# Nanobody mutations against a Snodgrassella RHS repeat protein

The surface this nanobody covers is a run of strands and connecting loops, with tyrosines and leucines lying among polar and charged side chains. It belongs to an RHS repeat domain-containing protein from an unclassified Snodgrassella, and the sequence may represent just one domain.

Target sequence: NLTSITNAIGNSSKYQYNAAGQLIGATLPDGRQEYYNVNAAGQLQSYTDPAGHTTRYRRDQRGLVHTRIDAAGRQLGFSYDAYGRLT

Starting nanobody: QVQLVESGGGLVQAGGTLKLSCAASGSISSAKVMAWYRQAPGKQRELVASIDSRGYTEYADSVKGRFTISKDNAENTLYLRMNSLKPEDTAVYYCKAIYLDLLGLPYYWGQGTQVTVSS

Nothing here is measured: structures and outcomes alike are computed. Numbering runs sequentially along each chain, without an antibody scheme.

In the starting model, the binder's CDR1 meets target Tyr15 and Glu34, CDR2 lies by target Lys14, Tyr15 and Pro29, and CDR3 spreads over a largely hydrophobic area from target Leu23 to Phe78. Each variant is built on the template, the best design so far, and its mutations are kept only if it ranks higher.

1. The predicted affinity of D52Y, I98E and L100I together declines from that of the starting template. Beforehand, binder Asp52 hydrogen-bonds to target Tyr15, while binder Ile98 and Leu100 rest against target Leu23 and Tyr47, respectively. The variant cannot be placed reliably, so its contacts are unknown. A carboxylate beside a leucine could be costly, but the mutations cannot be judged separately.

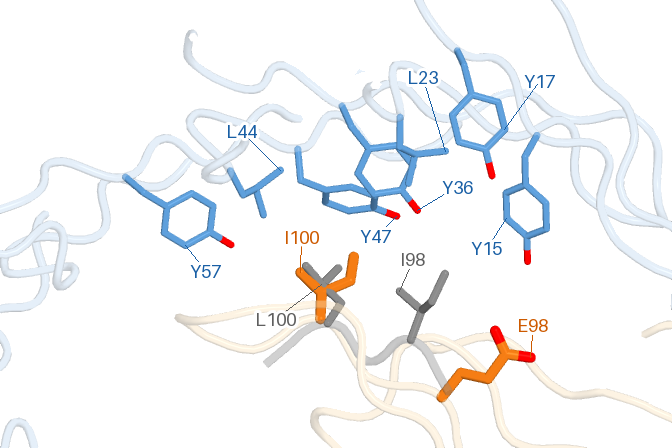
L100I and I98E near target Leu23, Tyr36 and Tyr47, with old side chains gray, new ones orange and target residues blue. Only one of the repeated predictions is pictured each time, with dashes for its possible hydrogen bonds; the text follows the consensus of the predictions, so the two can differ.

2. Compared with the template, the V33I variant ranks higher for predicted binding. In CDR1, Val33 touches target Tyr15; isoleucine keeps that contact and also reaches target Leu23. The extra carbon probably fills a small hydrophobic space between them while preserving valine's branching near the backbone. V33I is carried forward.

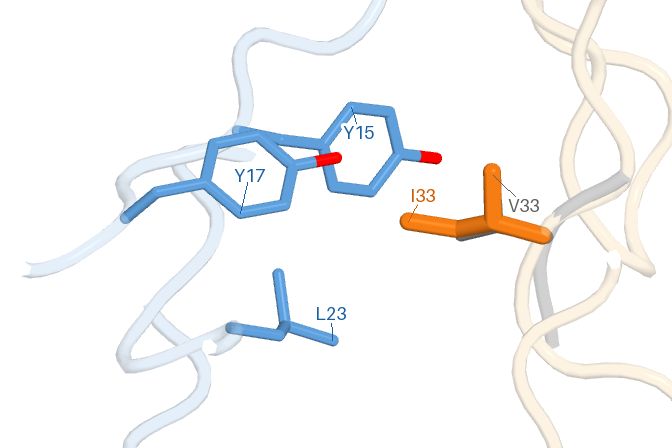
V33I beside target Tyr15, Tyr17 and Leu23.

3. The modelled outcome of I33W for engagement of the target is a large loss. Where binder Ile33 fits against target Tyr15 and Leu23, tryptophan leaves no dependable binding arrangement. The indole is presumably too bulky for a space that suits a small aliphatic group.

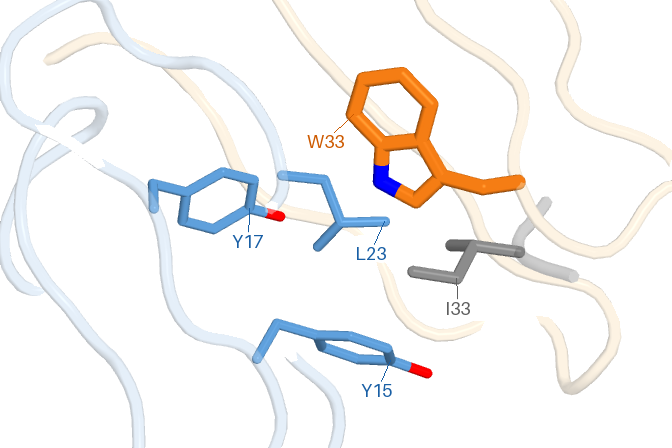
I33W with target Tyr15, Tyr17 and Leu23.

4. With G55R, L102M and L105E, expected affinity falls below the template's. Binder Gly55 has no stable contact to begin with, whereas Leu102 in CDR3 meets target Arg68, Leu76 and Phe78, and binder Leu105 sits among target Leu23, Tyr36 and Leu44. The variant's placement is uncertain. Putting a charge into that last, hydrophobic cluster is a plausible cause, though it is not tested alone.

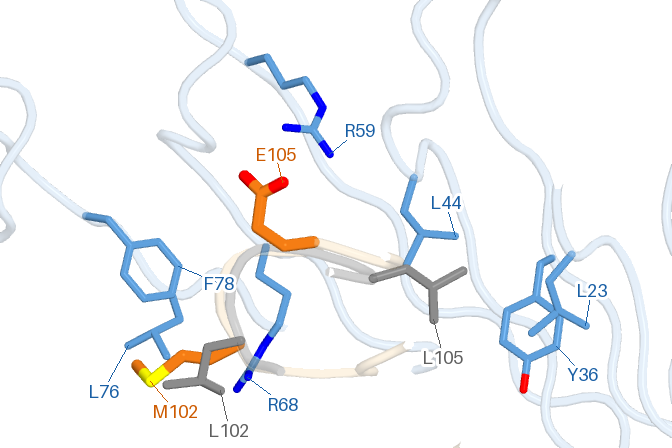
L102M and L105E among target Leu23, Tyr36, Leu44 and Phe78.

5. Set against the template, the variant carrying L100F, L102F and P106A ranks higher for computed binding. In CDR3, Phe100 keeps leucine's contact with target Tyr47 and adds target Tyr36 and Leu44. Binder Phe102 narrows its contacts to target Phe78, and position 106 makes no steady contact either way. Binder Lys32 also switches its hydrogen bond from target Tyr47 to Tyr36. Broader aromatic packing may explain the gain, but the credit belongs to the set, and all three enter the template.

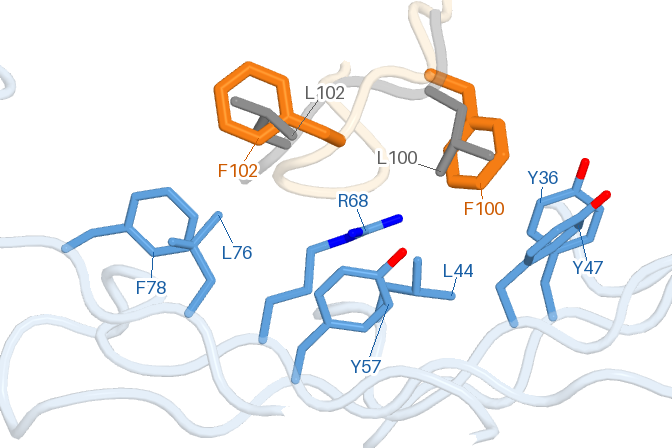
L100F and L102F with target Tyr36, Leu44, Tyr47 and Phe78.

6. The predicted effect of R54Y on target engagement is an improvement. Arg54 in CDR2 only grazes target Leu28, and the tyrosine finds no consistent partner, so the contacts do not explain the result. R54Y joins the template.

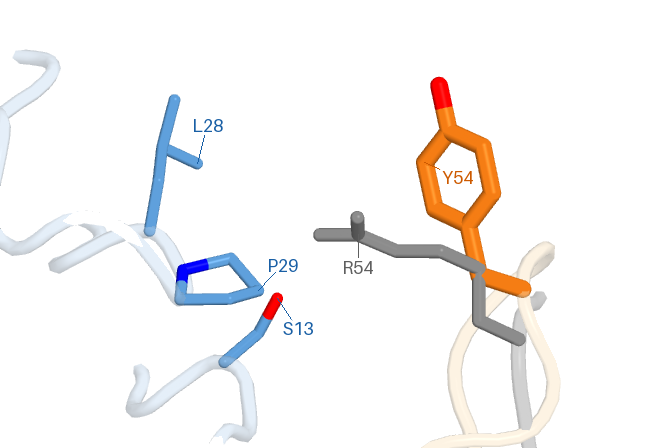
R54Y near target Ser13, Leu28 and Pro29.

7. Predicted affinity for Y107F drops far below that of the template. Tyr107 in CDR3 lies against target Gln22 and hydrogen-bonds to the backbone of target Leu23; phenylalanine merely brushes target Gly42. The nanobody shifts, and binder Tyr56 and Glu58 lose contacts along target Ser13 to Tyr15. Since only a hydroxyl is removed, its bond probably helps hold the whole binder in register.

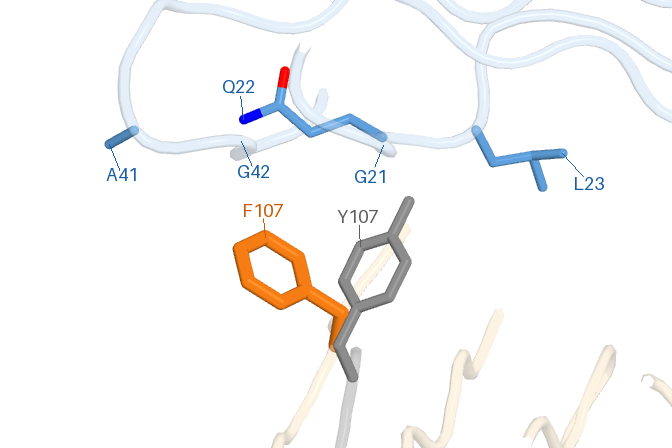
Y107F beside target Gln22, Leu23 and Gly42.

8. Relative to the template, the D52T variant ranks far lower for modelled binding. Threonine at this CDR2 position still touches target Tyr15 but lacks aspartate's hydrogen bond to it. Binder Lys32, Tyr56 and Glu58 lose packing as well. A threonine hydroxyl apparently cannot reproduce the reach and acceptor geometry of the carboxylate.

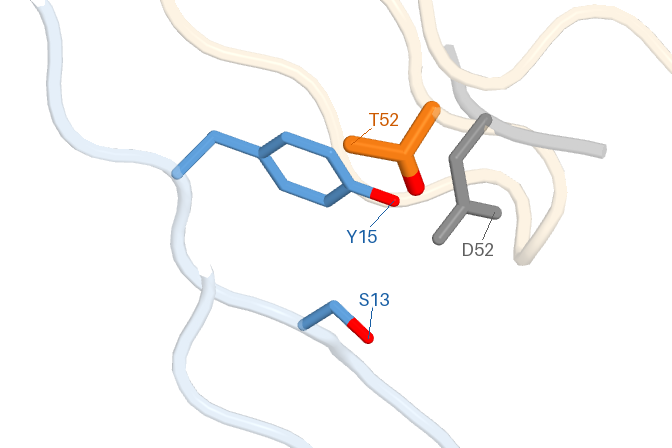
D52T with target Ser13 and Tyr15.

9. For Y56I, the computed outcome is a loss of engagement. The Tyr56 ring in CDR2 covers target Ser12, Ser13 and Pro29, while isoleucine makes no lasting contact. Binder Glu58 also loses its bond to the backbone of target Tyr15. These target loops seem to suit a flat ring better than a shorter, branched chain.

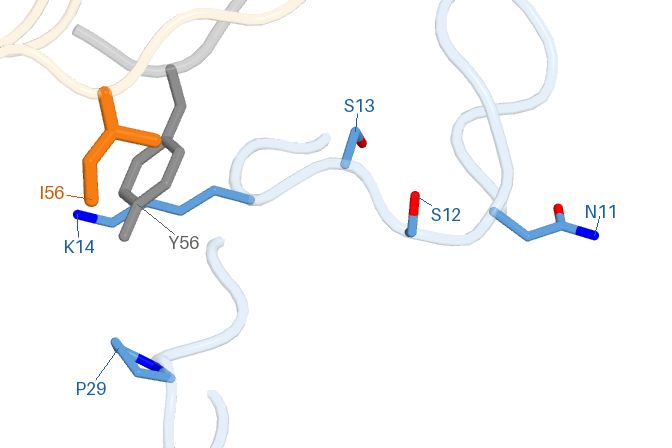
Y56I near target Ser12, Ser13 and Pro29.

10. Expected affinity with I33L declines from the template's. Leucine keeps the CDR1 contact with target Tyr15 but misses target Leu23, which binder Lys32 also releases. Leucine and isoleucine are isomers, so the preference probably reflects where the chain branches rather than its size.

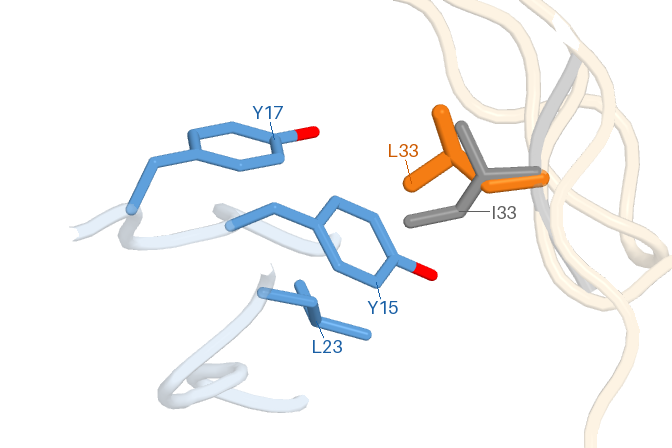
I33L beside target Tyr15, Tyr17 and Leu23.

11. Against the template, the K32V variant ranks far lower for predicted binding. Lys32 in CDR1 leans on target Leu23, forms a salt bridge with target Glu34 and hydrogen-bonds to target Tyr36. Valine does none of this, and binder Ile33, Tyr56 and Glu58 lose contacts, although binder Phe100 picks up target Leu44. The site appears to use both lysine's long hydrocarbon stem and its charged tip.

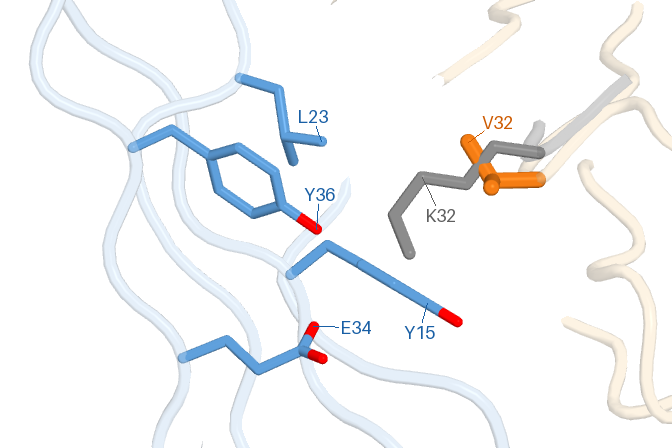
K32V with target Leu23, Glu34 and Tyr36.

12. The modelled result of combining D52T, E58N and F100M is a large loss of engagement. Binder Thr52 again lacks the bond to target Tyr15. Binder Glu58 had held target Lys14 and the Tyr15 backbone, whereas asparagine only skims target Ala8. Binder Met100 retains target Tyr36 and Tyr47 and adds Leu44. The nanobody moves, bringing its Tyr54 onto target Leu28 and Pro29 but breaking hydrogen bonds from its Lys32 and Lys96. D52T is damaging enough alone that the other mutations' roles remain unclear.

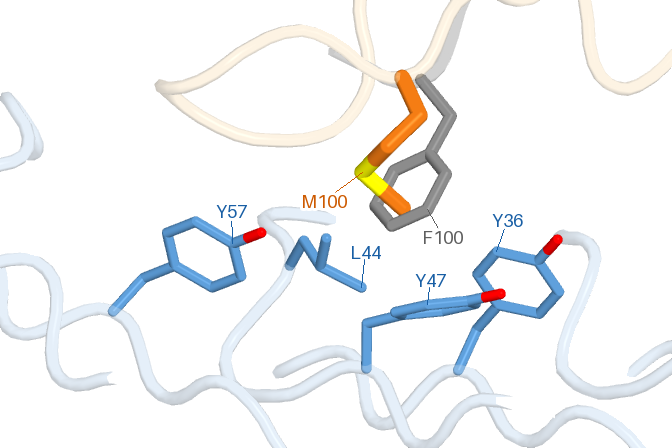
F100M among target Tyr36, Leu44, Tyr47 and Tyr57.

13. Computed affinity for Y107R falls steeply from the template's. Arginine bonds to the backbone of target Gly42, abandoning tyrosine's hold on target Gln22 and Leu23. Binder Lys32 gains packing with target Tyr36, but binder Tyr56 leaves target Ser12 and Ser13, and binder Lys96 loses the backbone of target Gly21. As with Y107F, the particular bond to target Leu23 seems to matter, and a donor landing elsewhere is no substitute.

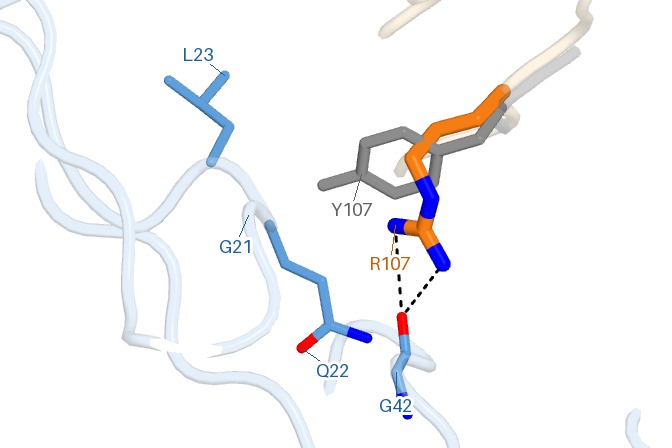
Y107R near target Gly21, Gln22, Leu23 and Gly42.

14. Compared with the template, the variant with Y56H, E58T and L103M ranks far lower for expected binding. Binder His56 keeps target Pro29 and hydrogen-bonds to Ser13, but loses Ser12. Binder Thr58 trades target Lys14 and Tyr15 for Ser4 and Ile5. In CDR3, Met103 preserves leucine's contacts with target Val65 and Phe78, while neighboring Phe102 exchanges target Leu86 for Arg68 and Leu76. The rearranged CDR2 contacts are a reasonable suspect, though no single cause is isolated.

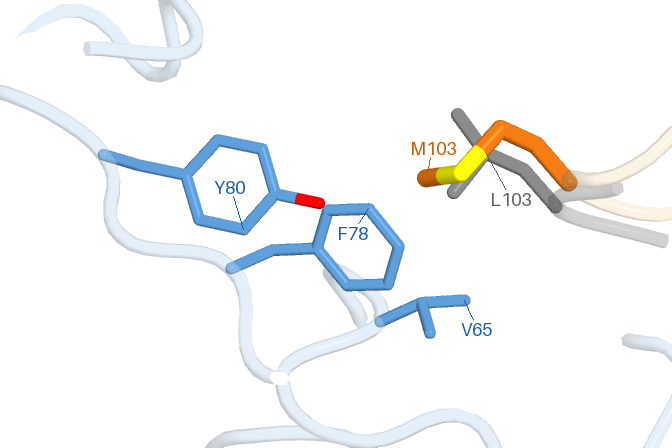
L103M beside target Val65, Phe78 and Tyr80.

15. The predicted outcome of the reversion F100L is a large loss of engagement. Leucine still reaches target Tyr47 but gives up target Tyr36. Binder Lys32 loses target Leu23 and Tyr36, and new contacts from binder Tyr54 to target Leu28 and Glu34 do not compensate. This isolates the value of binder Phe100, whose ring may both span the target tyrosines and help position the lysine.

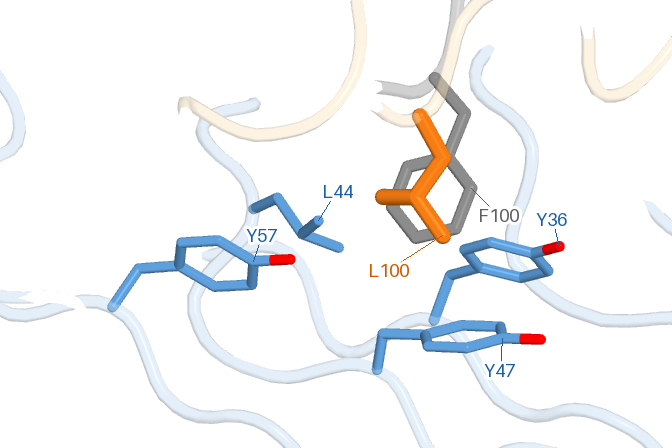
F100L with target Tyr36, Leu44 and Tyr47.

16. With I33V, F102L and A106P, all returns to starting residues, modelled affinity declines sharply from the template's. Binder Val33 loses target Leu23. In the current template, binder Phe102 contacts target Phe78 and Leu86 and makes a backbone hydrogen bond to target Arg68; leucine simply rests against Arg68 and Phe78. Binder position 106 still has no steady partner, and binder Leu103 slips off target Val65. Undoing V33I probably accounts for some of the loss, but the shares cannot be assigned.

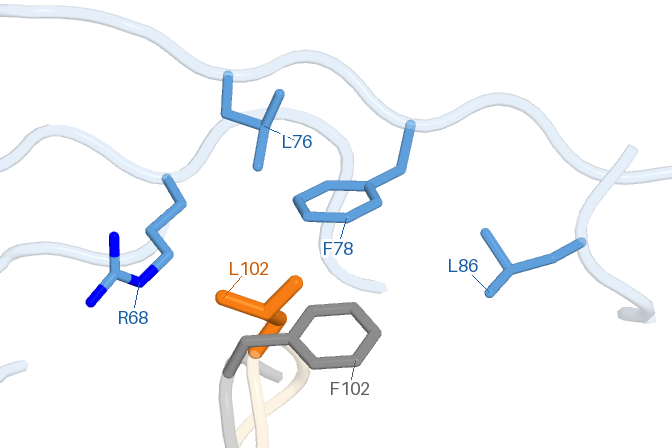
F102L among target Arg68, Leu76, Phe78 and Leu86.

17. Judged against the template, the K32R variant ranks lower for computed binding. Arginine preserves the salt bridge to target Glu34, but its packing and hydrogen bond go to target Tyr15 in place of Leu23 and Tyr36. The penalty is milder than with valine, suggesting that charge supplies part of what is needed and lysine's shape the rest.

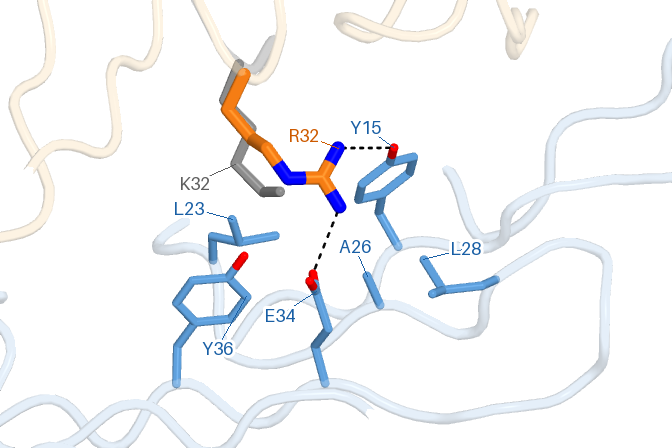
K32R with target Tyr15, Leu23, Glu34 and Tyr36.

18. The expected effect of F100Y on engagement is a large loss. Tyrosine keeps target Tyr47 but leaves Tyr36 for target Leu44 and Tyr57, hydrogen-bonding to the latter. Binder Lys32 loses target Leu23 and Tyr36, and binder Glu58 its bond to the target backbone. Satisfying the new hydroxyl may pull the ring out of its preferred seat, costing more than the bond returns.

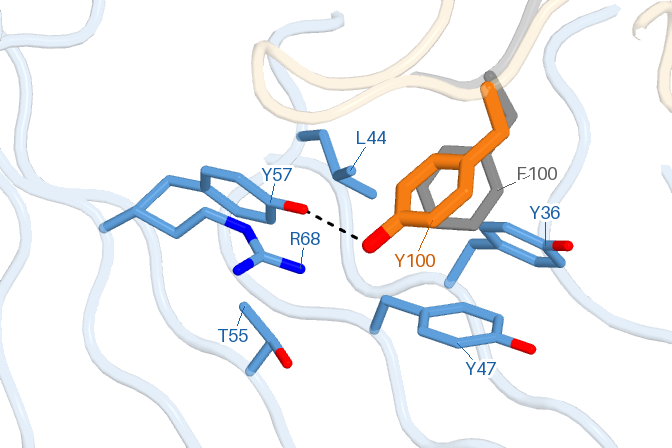
F100Y among target Tyr36, Leu44, Tyr47 and Tyr57.

The best design is variant 6, which carries V33I, R54Y, L100F, L102F and P106A. Its predicted binding is far better than the starting nanobody's, and its interface is modelled with confidence.

Final nanobody: QVQLVESGGGLVQAGGTLKLSCAASGSISSAKIMAWYRQAPGKQRELVASIDSYGYTEYADSVKGRFTISKDNAENTLYLRMNSLKPEDTAVYYCKAIYFDFLGLAYYWGQGTQVTVSS

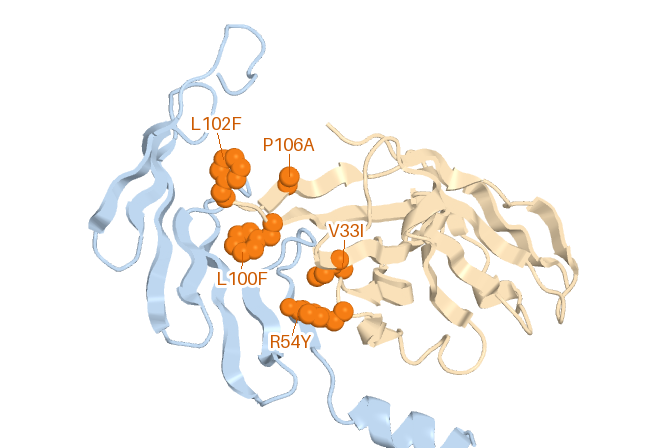
The whole final complex, with the target pale blue, the binder pale orange and side chains that differ from the start as orange spheres.

For this target, the predictions favor closely fitted hydrophobic packing held in place by specific polar bonds. In CDR1, they prefer Lys32 against target Leu23, Glu34 and Tyr36, and Ile33 between target Tyr15 and Leu23. In CDR2, they prefer Asp52 bonding to target Tyr15 and the Tyr56 ring over target Ser12, Ser13 and Pro29. Binder Tyr54 is favored over arginine without an evident contact to explain it. In CDR3, they call for Phe100 across target Tyr36 and Tyr47, and Tyr107 bonding to the backbone of target Leu23.

Binder Phe102, Leu103 and Leu105 cover further hydrophobic surface, and binder Glu58 and Lys96 bond to the target backbone, though none of these is tested alone. The models argue against excess bulk or altered branching at binder position 33, removing the charge at 32 or the ring at 56, disturbing the hydrogen bonds at 52 and 107, and shrinking Phe100 to leucine or giving it a hydroxyl.